Fitting a minibinder to the biopolymer transporter Tol

How does a small protein hold on to a surface made largely of loops, where aromatic rings and leucines lie among arginines and polar groups? It has to cover the greasy parts while compensating the polar ones for the water they lose. That is the problem posed by our site on the biopolymer transporter Tol. Every structure here is predicted, and every binding outcome is inferred from those models, with nothing measured.

Here is the target: MRRALLTLAALLGVTAGAAPLPSRAVLSGECCPGAVWTPDSRALLFLDGAPARATTGIYQVPATGGTVTRRFSSVAFFSPALKWAVRPSAGEATTLERLADGRRFTLPTYGASVTWTAAETRLAYARSDTSGNFDRRVTRVFVADVFGLPRLVATLPGGSIHGWLDDTTLLLSGKASAGARDRDLFTLNTRSGARRILRTALGFRSVAVSPGGRQVAYTIAFDSAARNGLWVQGAAGGAPRELSTFGSYRWRDATRLLLIPLSTSGGPHTLRQYDVSTNAWKTLGDLGDQVRLADWSVSPDGRLLNYLSARDGNVRVLTLP

And here is our starting minibinder: MWKDLTKEEKKEAIKKNKKKFQGVGDDDLDVDKLPEKTLDEIFLLAGGDSEDEQEEMFEMLKE

Modelled complex:
């Protein structure tokens, strides 16, 4: 019995694949890229309009499927908790409107891309010069309380904002000087000015802060064999850990990272999960499908995943095991 | 731009830069056998999520 099981398991286990994950289409007809979750995890928001619909707007569909409704009649960049609408405005400015009461304030930068704290009581945005190549552009990073005046907190050659770790601390990348080849990935306490360098490399891509701000995931490419790869690292510092698989990734919650590996055969994507707290991997299943151009996300409660299907162009939702 | 390249041009761009991709996944990957959608996925995953990051990567691939 044991010897036969070990022999059979060895033969069968060589090519064992992931179990299929059932999904349902909630939008059809090549609609619509870039769907995002409502903060209650019950619905997806998406931009739609002519020619697909008679009226341009932000639409909503339940996570379980059903009736598509027009959630907002005007287009804006809505904050993740849906507390704010952000729009470019006259006078080379950006207007931010609090949805609960309609109160507004402005930022003196046209069309600012706003990065919110979790409570949406503070924000960061960048102003970069538009001349020269990307490597030589200087990025000025600003912070503001809502309804407050912006304050310059960093000037970074090749700089980027990656998110807030808490109400005070930003995650940034940029060069130490204009002549530097490498960028630093670092935290900035926006009240004290204190910095902590987490990593130095040619560049950092797809940087993602975990819910709660304790973990960071990022990709390094075009550097060296030793630095390239997908990495996870504590936001308070410490050794980065390289993940063994290259792919797209999203934080499921404070400690679990979901990963969809690159499909080298053109076959179905699989879904894997890495738990930082246990240093353990789990294969959640096979999609029976591919995700079109990494167009997928995770509901705020960590229970659901949406993706744009490469097979049929539909937006599909599945329940995460 | 990456989207304007033919499949063969995409293969050549990745192959010419293979040294720069060392350590990103399987180094034994045979680029010539990859379907175009896998070439597009590699570009996206290595280049990042923003148009600026992807444009920067495309410039780096051109030599």
């Amino acid at each position: 019995m044991r010897r036969a099981l070990l022999t059979l398991a060895a033969l069968l286990g060589v090519t064992a694949g992931a179990a299929p994950l059932p999904s349902r289409a909630v939008l059809s007809g090549e609609c619509c890229p870039g769907a995002v979750w409502t903060p209650d995890s019950r619905a997806l928001l998406f931009l739609d309009g002519a020619p697909a619909r008679a009226t341009t707007g932000i639409y909503q569909v339940p996570a379980t499927g059903g009736t598509v409704t027009r959630r907002f009649s005007s287009v804006a960049f809505f904050s993740p908790a849906l507390k704010w609408a952000v729009r470019p405005s006259a006078g080379e400015a950006t207007t931010l409107e609090r949805l609960a009461d309609g109160r507004r304030f402005t930022l003196p930068t046209y069309g600012a891309s706003v990065t919110w704290t979790a409570a949406e009581t503070r924000l960061a945005y960048a102003r970069s010069d538009t001349s020269g190549n990307f490597d030589r552009r200087v990025t000025r990073v600003f912070v503001a309380d809502v309804f407050g005046l912006p304050r310059l907190v960093a000037t970074l050659p090749g700089g980027s904002i990656h998110g807030w770790l808490d109400d005070t601390t930003l995650l940034l990348s940029g060069k130490a000087s204009a002549g530097a080849r490498d960028r630093d990935l670092f935290t900035l306490n926006t009240r004290s000015g204190a910095r902590r360098i987490l990593r130095t490399a040619l560049g950092f891509r797809s940087v993602a802060v975990s819910p709660g701000g304790r973990q960071v995931a990022y990709t390094i490419a075009f550097d060296s064999a030793a630095r390239n790869g997908l990495w996870v690292q504590g936001a308070a510092g410490g050794a980065p850990r390289e993940l063994s698989t290259f792919g797209s990734y999203r934080w499921r919650d404070a400690t679990r990272l979901l990963l969809i590996p690159l499909s080298t055969s053109g076959g179905p994507h699989t879904l894997r999960q890495y738990d930082v707290s246990t240093n353990a991997w789990k294969t959640l299943g096979d999609l029976g499908d591919q995700v079109r151009l990494a167009d997928w996300s995770v509901s705020p409660d960590g229970r659901l995943l949406n993706y744009l299907s490469a097979r049929d162009g539909n937006v599909r939702v599945l329940t995460l095991p | 731009m990456w989207k304007d390249l033919t499949k063969e041009e995409k293969k050549e761009a990745i192959k010419k830069n293979k040294k720069k991709f060392q350590g990103v996944g399987d180094d034994d990957l045979d680029v010539d056998k990859l379907p175009e959608k896998t070439l597009d996925e590699i570009f996206l995953l290595a280049g990042g999520d923003s148009e600026d990051e992807q444009e920067e990567m495309f410039e780096m691939l051109k030599e």

The binder has three helices and 63 residues, so any higher residue number belongs to the target. Each step makes one mutation in the current lead, the best design so far.

We begin in the binder's third helix with D52->L, where the aspartate rests against target F134. Affinity is expected to stay about the same. Leucine lies against the same ring, and its greasier surface apparently adds little.

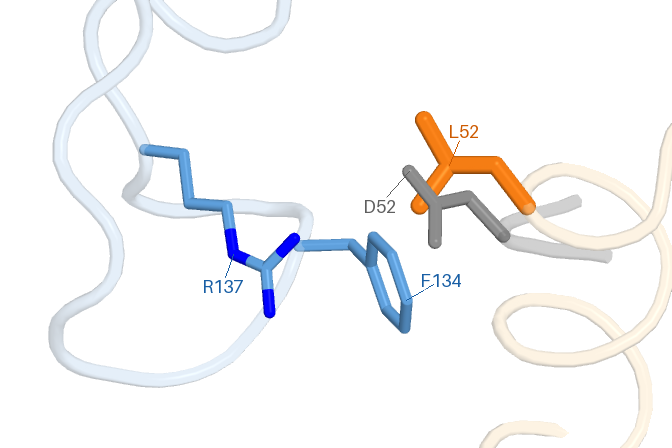
D52->L near target F134 and R137, with the old side chain gray, the new one orange and target residues blue. The close-ups each come from a single predicted structure, whose polar contacts are dashed; the text follows the consensus of the predictions, so the two can differ.

In the first helix, F21->W replaces a phenylalanine that contacts target F222. The variant is expected to be neither a stronger nor a weaker binder. Tryptophan also meets F222, which suggests that either ring serves.

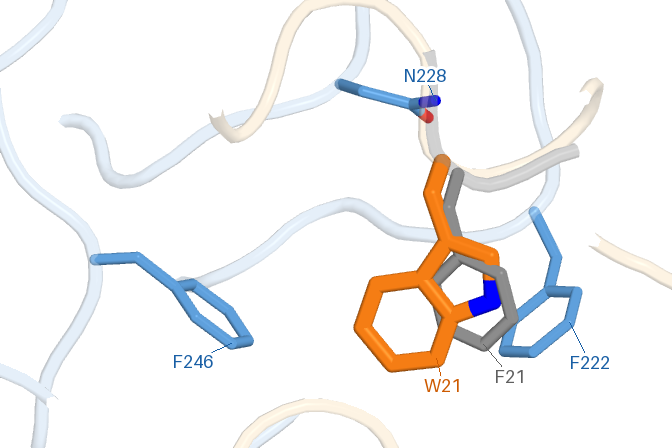
F21->W with target F222, N228 and F246.

Now take D49->G, in the loop before the third helix, where the aspartate only grazes target S206. This mutation is expected to reduce affinity. The variant cannot be placed reliably on the target, so we have no contacts to read; perhaps glycine makes the loop too flexible.

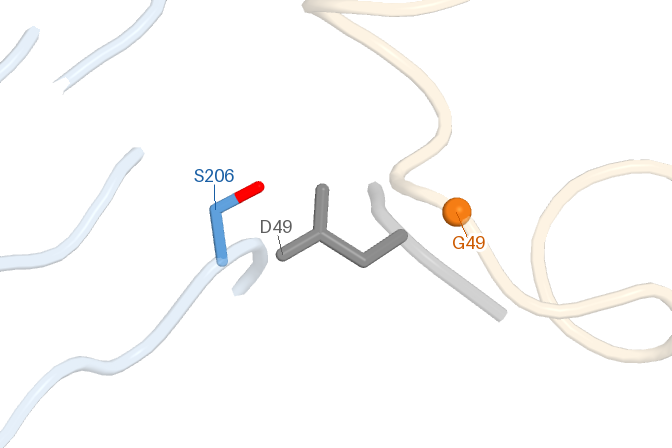
D49->G beside target S206.

P35->R changes a loop proline just ahead of the second helix, in marginal contact with target G266. We expect a far weaker binder, and again the binding geometry is uncertain. Proline restricts the backbone, so it may help position the helix that follows.

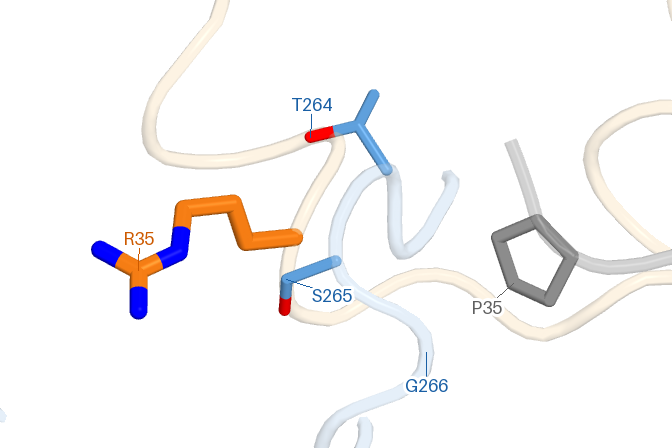
P35->R, with the variant superimposed on the earlier design's pose, near target T264, S265 and G266.

In the loop after the first helix, V24->L replaces a valine lying against target N228 and F246. This step is expected to enhance affinity, and the variant becomes the current lead. Leucine keeps both partners and also reaches G229, probably filling the space better, although binder K37 loses contact with target Q290.

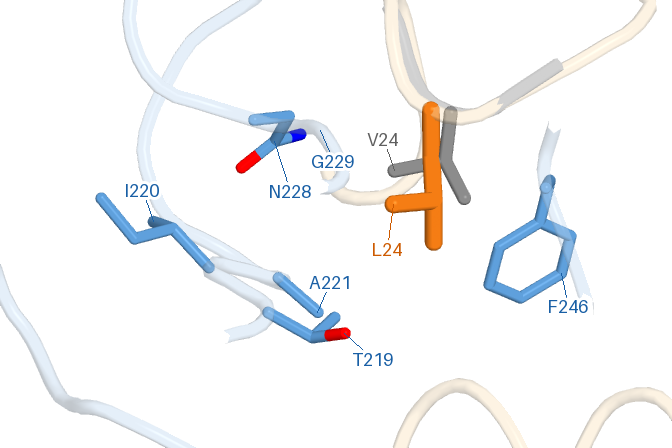
V24->L among target A221, N228, G229 and F246.

With L24 in place, D52->A shortens the aspartate that sits against target F134. Expected affinity is essentially unchanged. Alanine hardly reaches the ring, so close contact from this position seems dispensable.

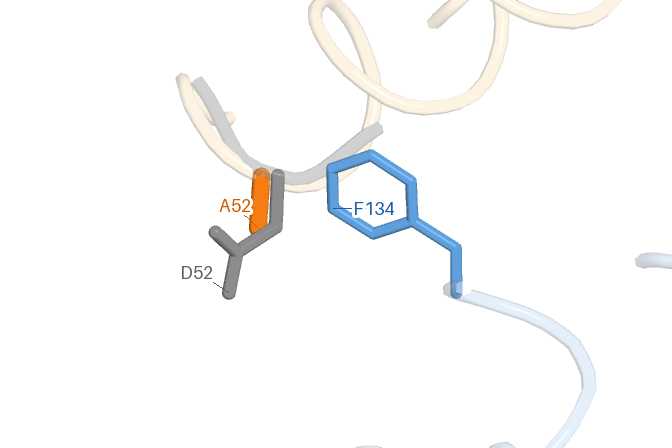
D52->A beside target F134.

Next comes Q22->N. This loop glutamine touches target A225, and its backbone hydrogen-bonds to N228. The result is expected to be a weaker binder. Asparagine makes only glancing contacts, and binder T38 loses its hydrogen bond to the target S263 backbone. The shorter side chain may seat the loop less well.

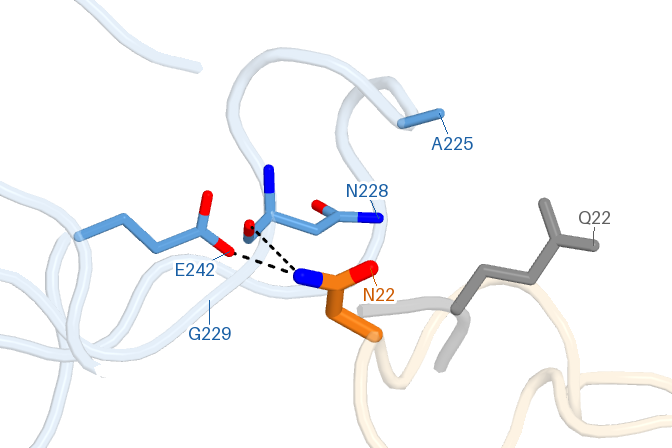
Q22->N, with the old binder superimposed on the new pose, near target A225, N228, G229 and E242.

In the second helix, G47->A adds a methyl group where glycine just brushes target R205. This is expected to enhance affinity greatly, and we carry it forward. The A47 backbone hydrogen-bonds to R205, binder M57 now meets that arginine too, and binder L24 reaches target A221. Alanine favors a helix more than glycine does, so it plausibly steadies this part of the binder.

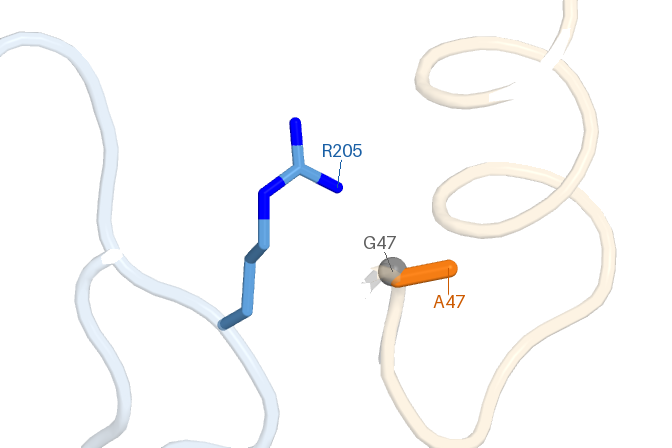
G47->A beside target R205.

Nearby, L45->Y replaces a leucine nestled among target F246, G247, S248 and L262. The mutation is expected to reduce affinity sharply. Tyrosine keeps those neighbors, but binder Q22 loses its bond to N228, and binder L24 loses A221 and N228. The larger ring may be prying that loop away from the target.

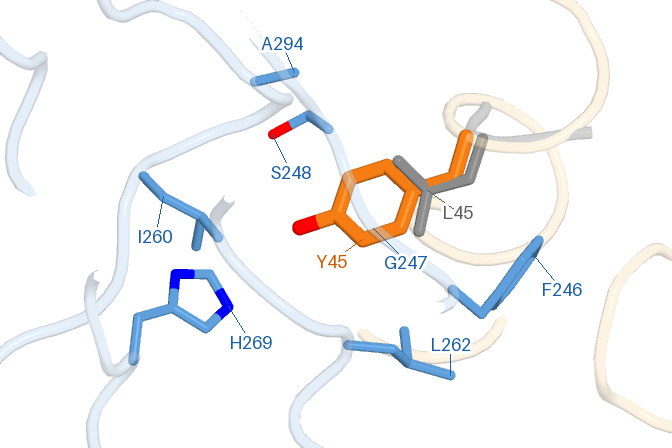
L45->Y among target F246, G247, S248 and L262.

Q22->K returns us to the loop glutamine whose backbone bonds to target N228. Here we expect a weaker binder. Lysine touches N228 and G229 and forms a salt bridge with target E242, yet the backbone bond disappears, and binder L24 loses A221, N228 and G229. A new charge pair apparently cannot pay for a poorly seated loop.

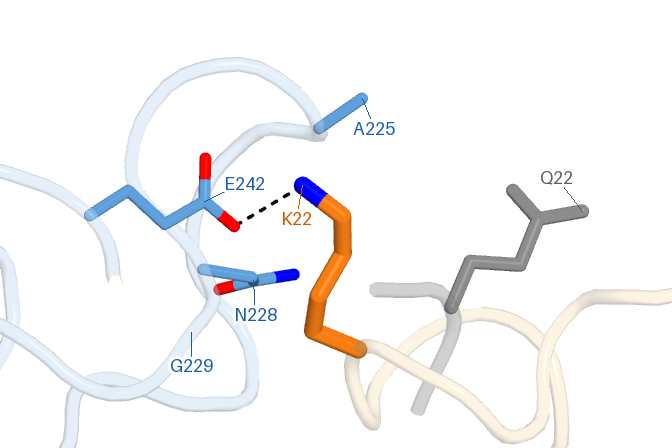
Q22->K, with the old binder superimposed on the new pose, near target A225, N228, G229 and E242.

E41->K reverses a charge in the second helix, where glutamate leans on target L262 and hydrogen-bonds to H269. This variant is expected to be a much weaker binder. Lysine retains L262 but loses the histidine bond, while binder K37 and T38 let go of target G266 and S263. A carboxylate can accept a hydrogen bond and a charged lysine cannot, which may explain why this edge loosens.

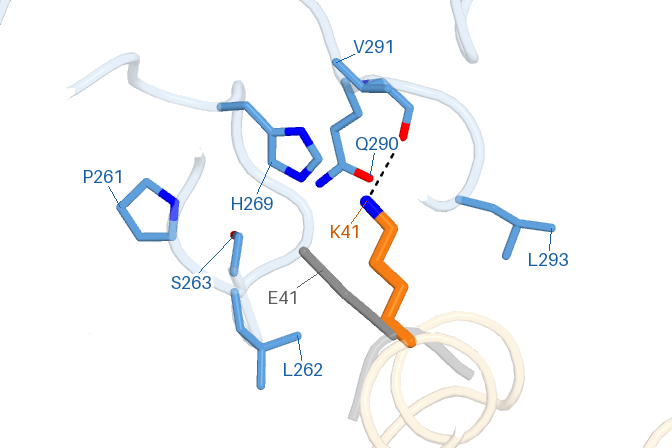
E41->K near target L262, S263 and H269.

D52->N removes the charge from the third-helix aspartate against target F134. No appreciable change in affinity is expected. Asparagine only skims the ring, and with leucine and alanine also tolerated, the charge looks unnecessary.

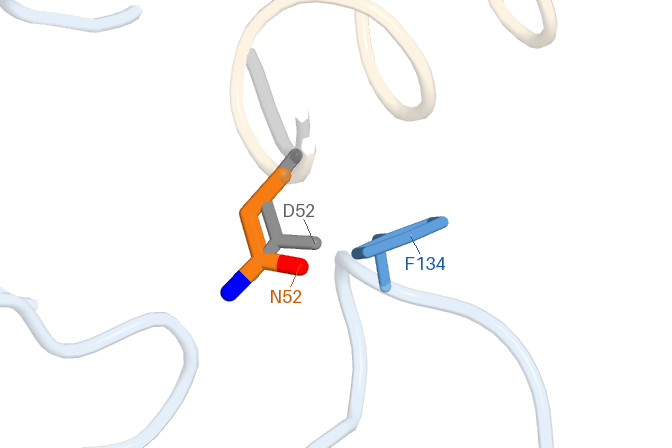
D52->N beside target F134.

Now consider G25->L, at a loop glycine that scarcely reaches target F246. We expect a stronger binder, and this becomes the current lead. The leucine settles against F246, which binder L24 and L45 also contact. Covering more of that ring probably outweighs the loss of binder K37's hydrogen bond to the target G266 backbone.

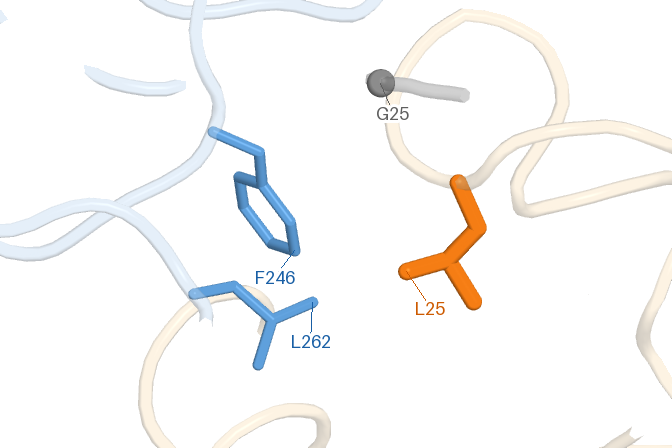
G25->L with target F246 and L262.

A47->G takes the methyl off the second-helix alanine whose backbone bonds to target R205. This step is expected to reduce affinity, so alanine stays. Glycine keeps that bond, but binder M57 loses R205, and binder E53 loses its bond to the target S206 backbone. Alanine's advantage therefore seems to lie in organizing its surroundings, beyond any bond of its own.

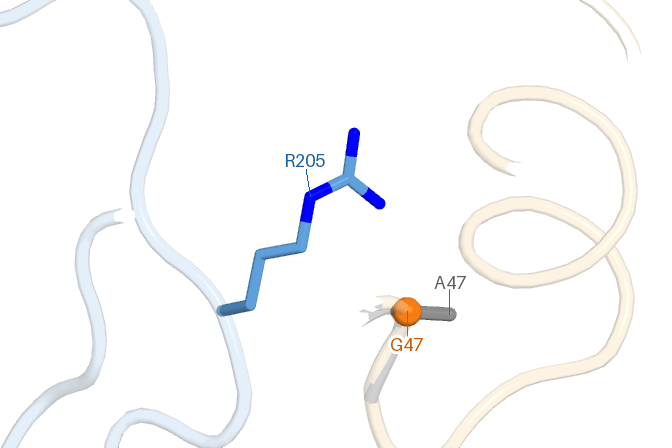
A47->G beside target R205.

D49->N puts an amide on the loop residue that lightly touches target S206. Affinity is expected to hold steady. Asparagine makes faint contact with S206 and R250. Set beside the glycine variant, this suggests that having a side chain here matters more than having a charge.

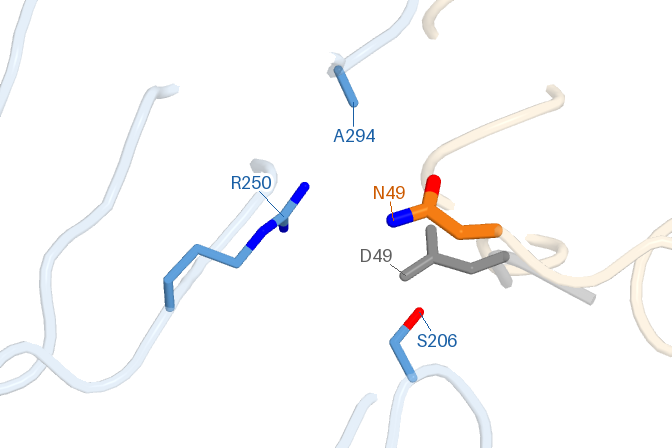
D49->N near target S206, R250 and A294.

In the third helix, E53->Y replaces a glutamate that bonds through its backbone to target R205 and through its side chain to the S206 backbone. The variant is expected to be a comparable binder, leaving the current lead in place. Tyrosine keeps the R205 bond, lies against F134, F204 and R205, and bonds to the backbone of F204 instead of S206. Binder D52 gains a salt bridge with target R137, while binder E55 loses F134. The contacts do not explain why this richer interface brings no predicted gain.

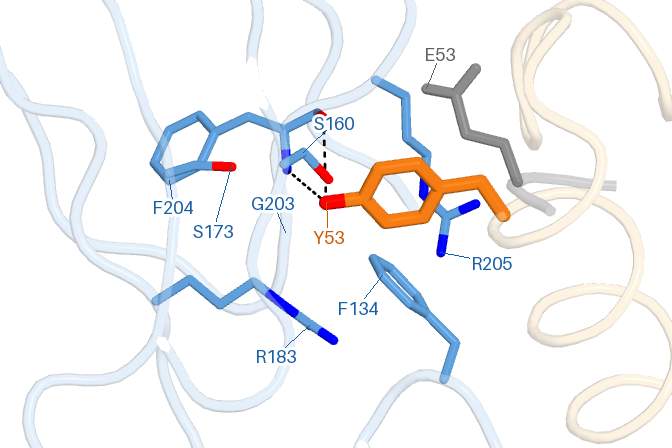
E53->Y among target F134, R183, F204 and R205.

In the first helix, K20->Y changes a lysine that flanks target F222 and bonds through its backbone to N228. It is expected to reduce affinity. Tyrosine preserves both interactions and adds a bond between its backbone and that of F222, so the contacts leave this result unexplained.

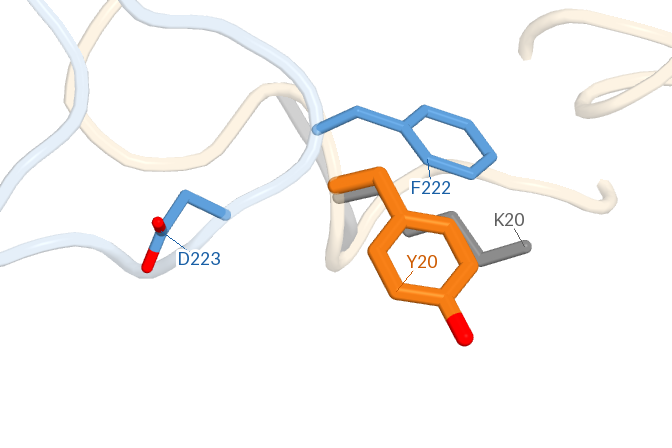
K20->Y with target F222 and D223.

The best design overall carries V24->L, G25->L and G47->A, and has a confidently predicted interface. It is expected to be a far stronger binder than the start.

Its sequence is: MWKDLTKEEKKEAIKKNKKKFQGLLDDDLDVDKLPEKTLDEIFLLAAGDSEDEQEEMFEMLKE

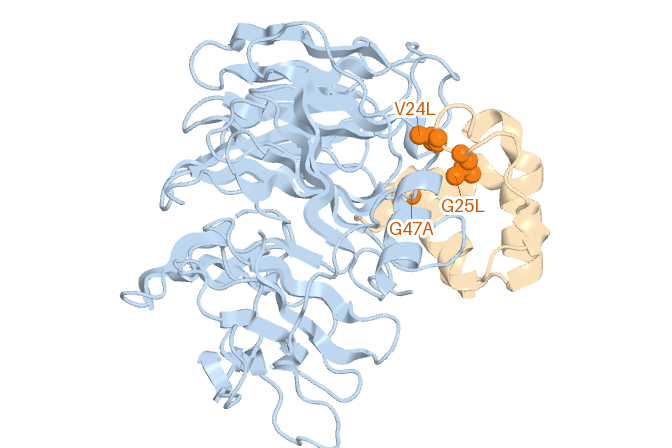
The final complex, with the target pale blue, the binder pale orange and side chains that differ from the start as orange spheres.

So what does this target want? The predictions favor aliphatic side chains around target F246, with leucines at binder positions 24, 25 and 45. They favor alanine at 47 beside target R205, glutamate at 41 facing target H269, and glutamine at 22 by target N228. In the modelled complex, binder F21, M57, M60 and L61 give target F222 a hydrophobic surround, and binder E56 pairs with target R183 and R205, though of these only position 21 is varied here.

The models tolerate tryptophan at 21, asparagine at 49, tyrosine at 53 and several side chains at 52. They disfavor tyrosine at 20 or 45, lysine at 22 or 41, asparagine at 22, glycine at 47 or 49, and arginine in place of P35. Broadly, they favor covering the target's F246 ring while preserving the residues that appear to hold the binder in shape, even those that hardly meet the target.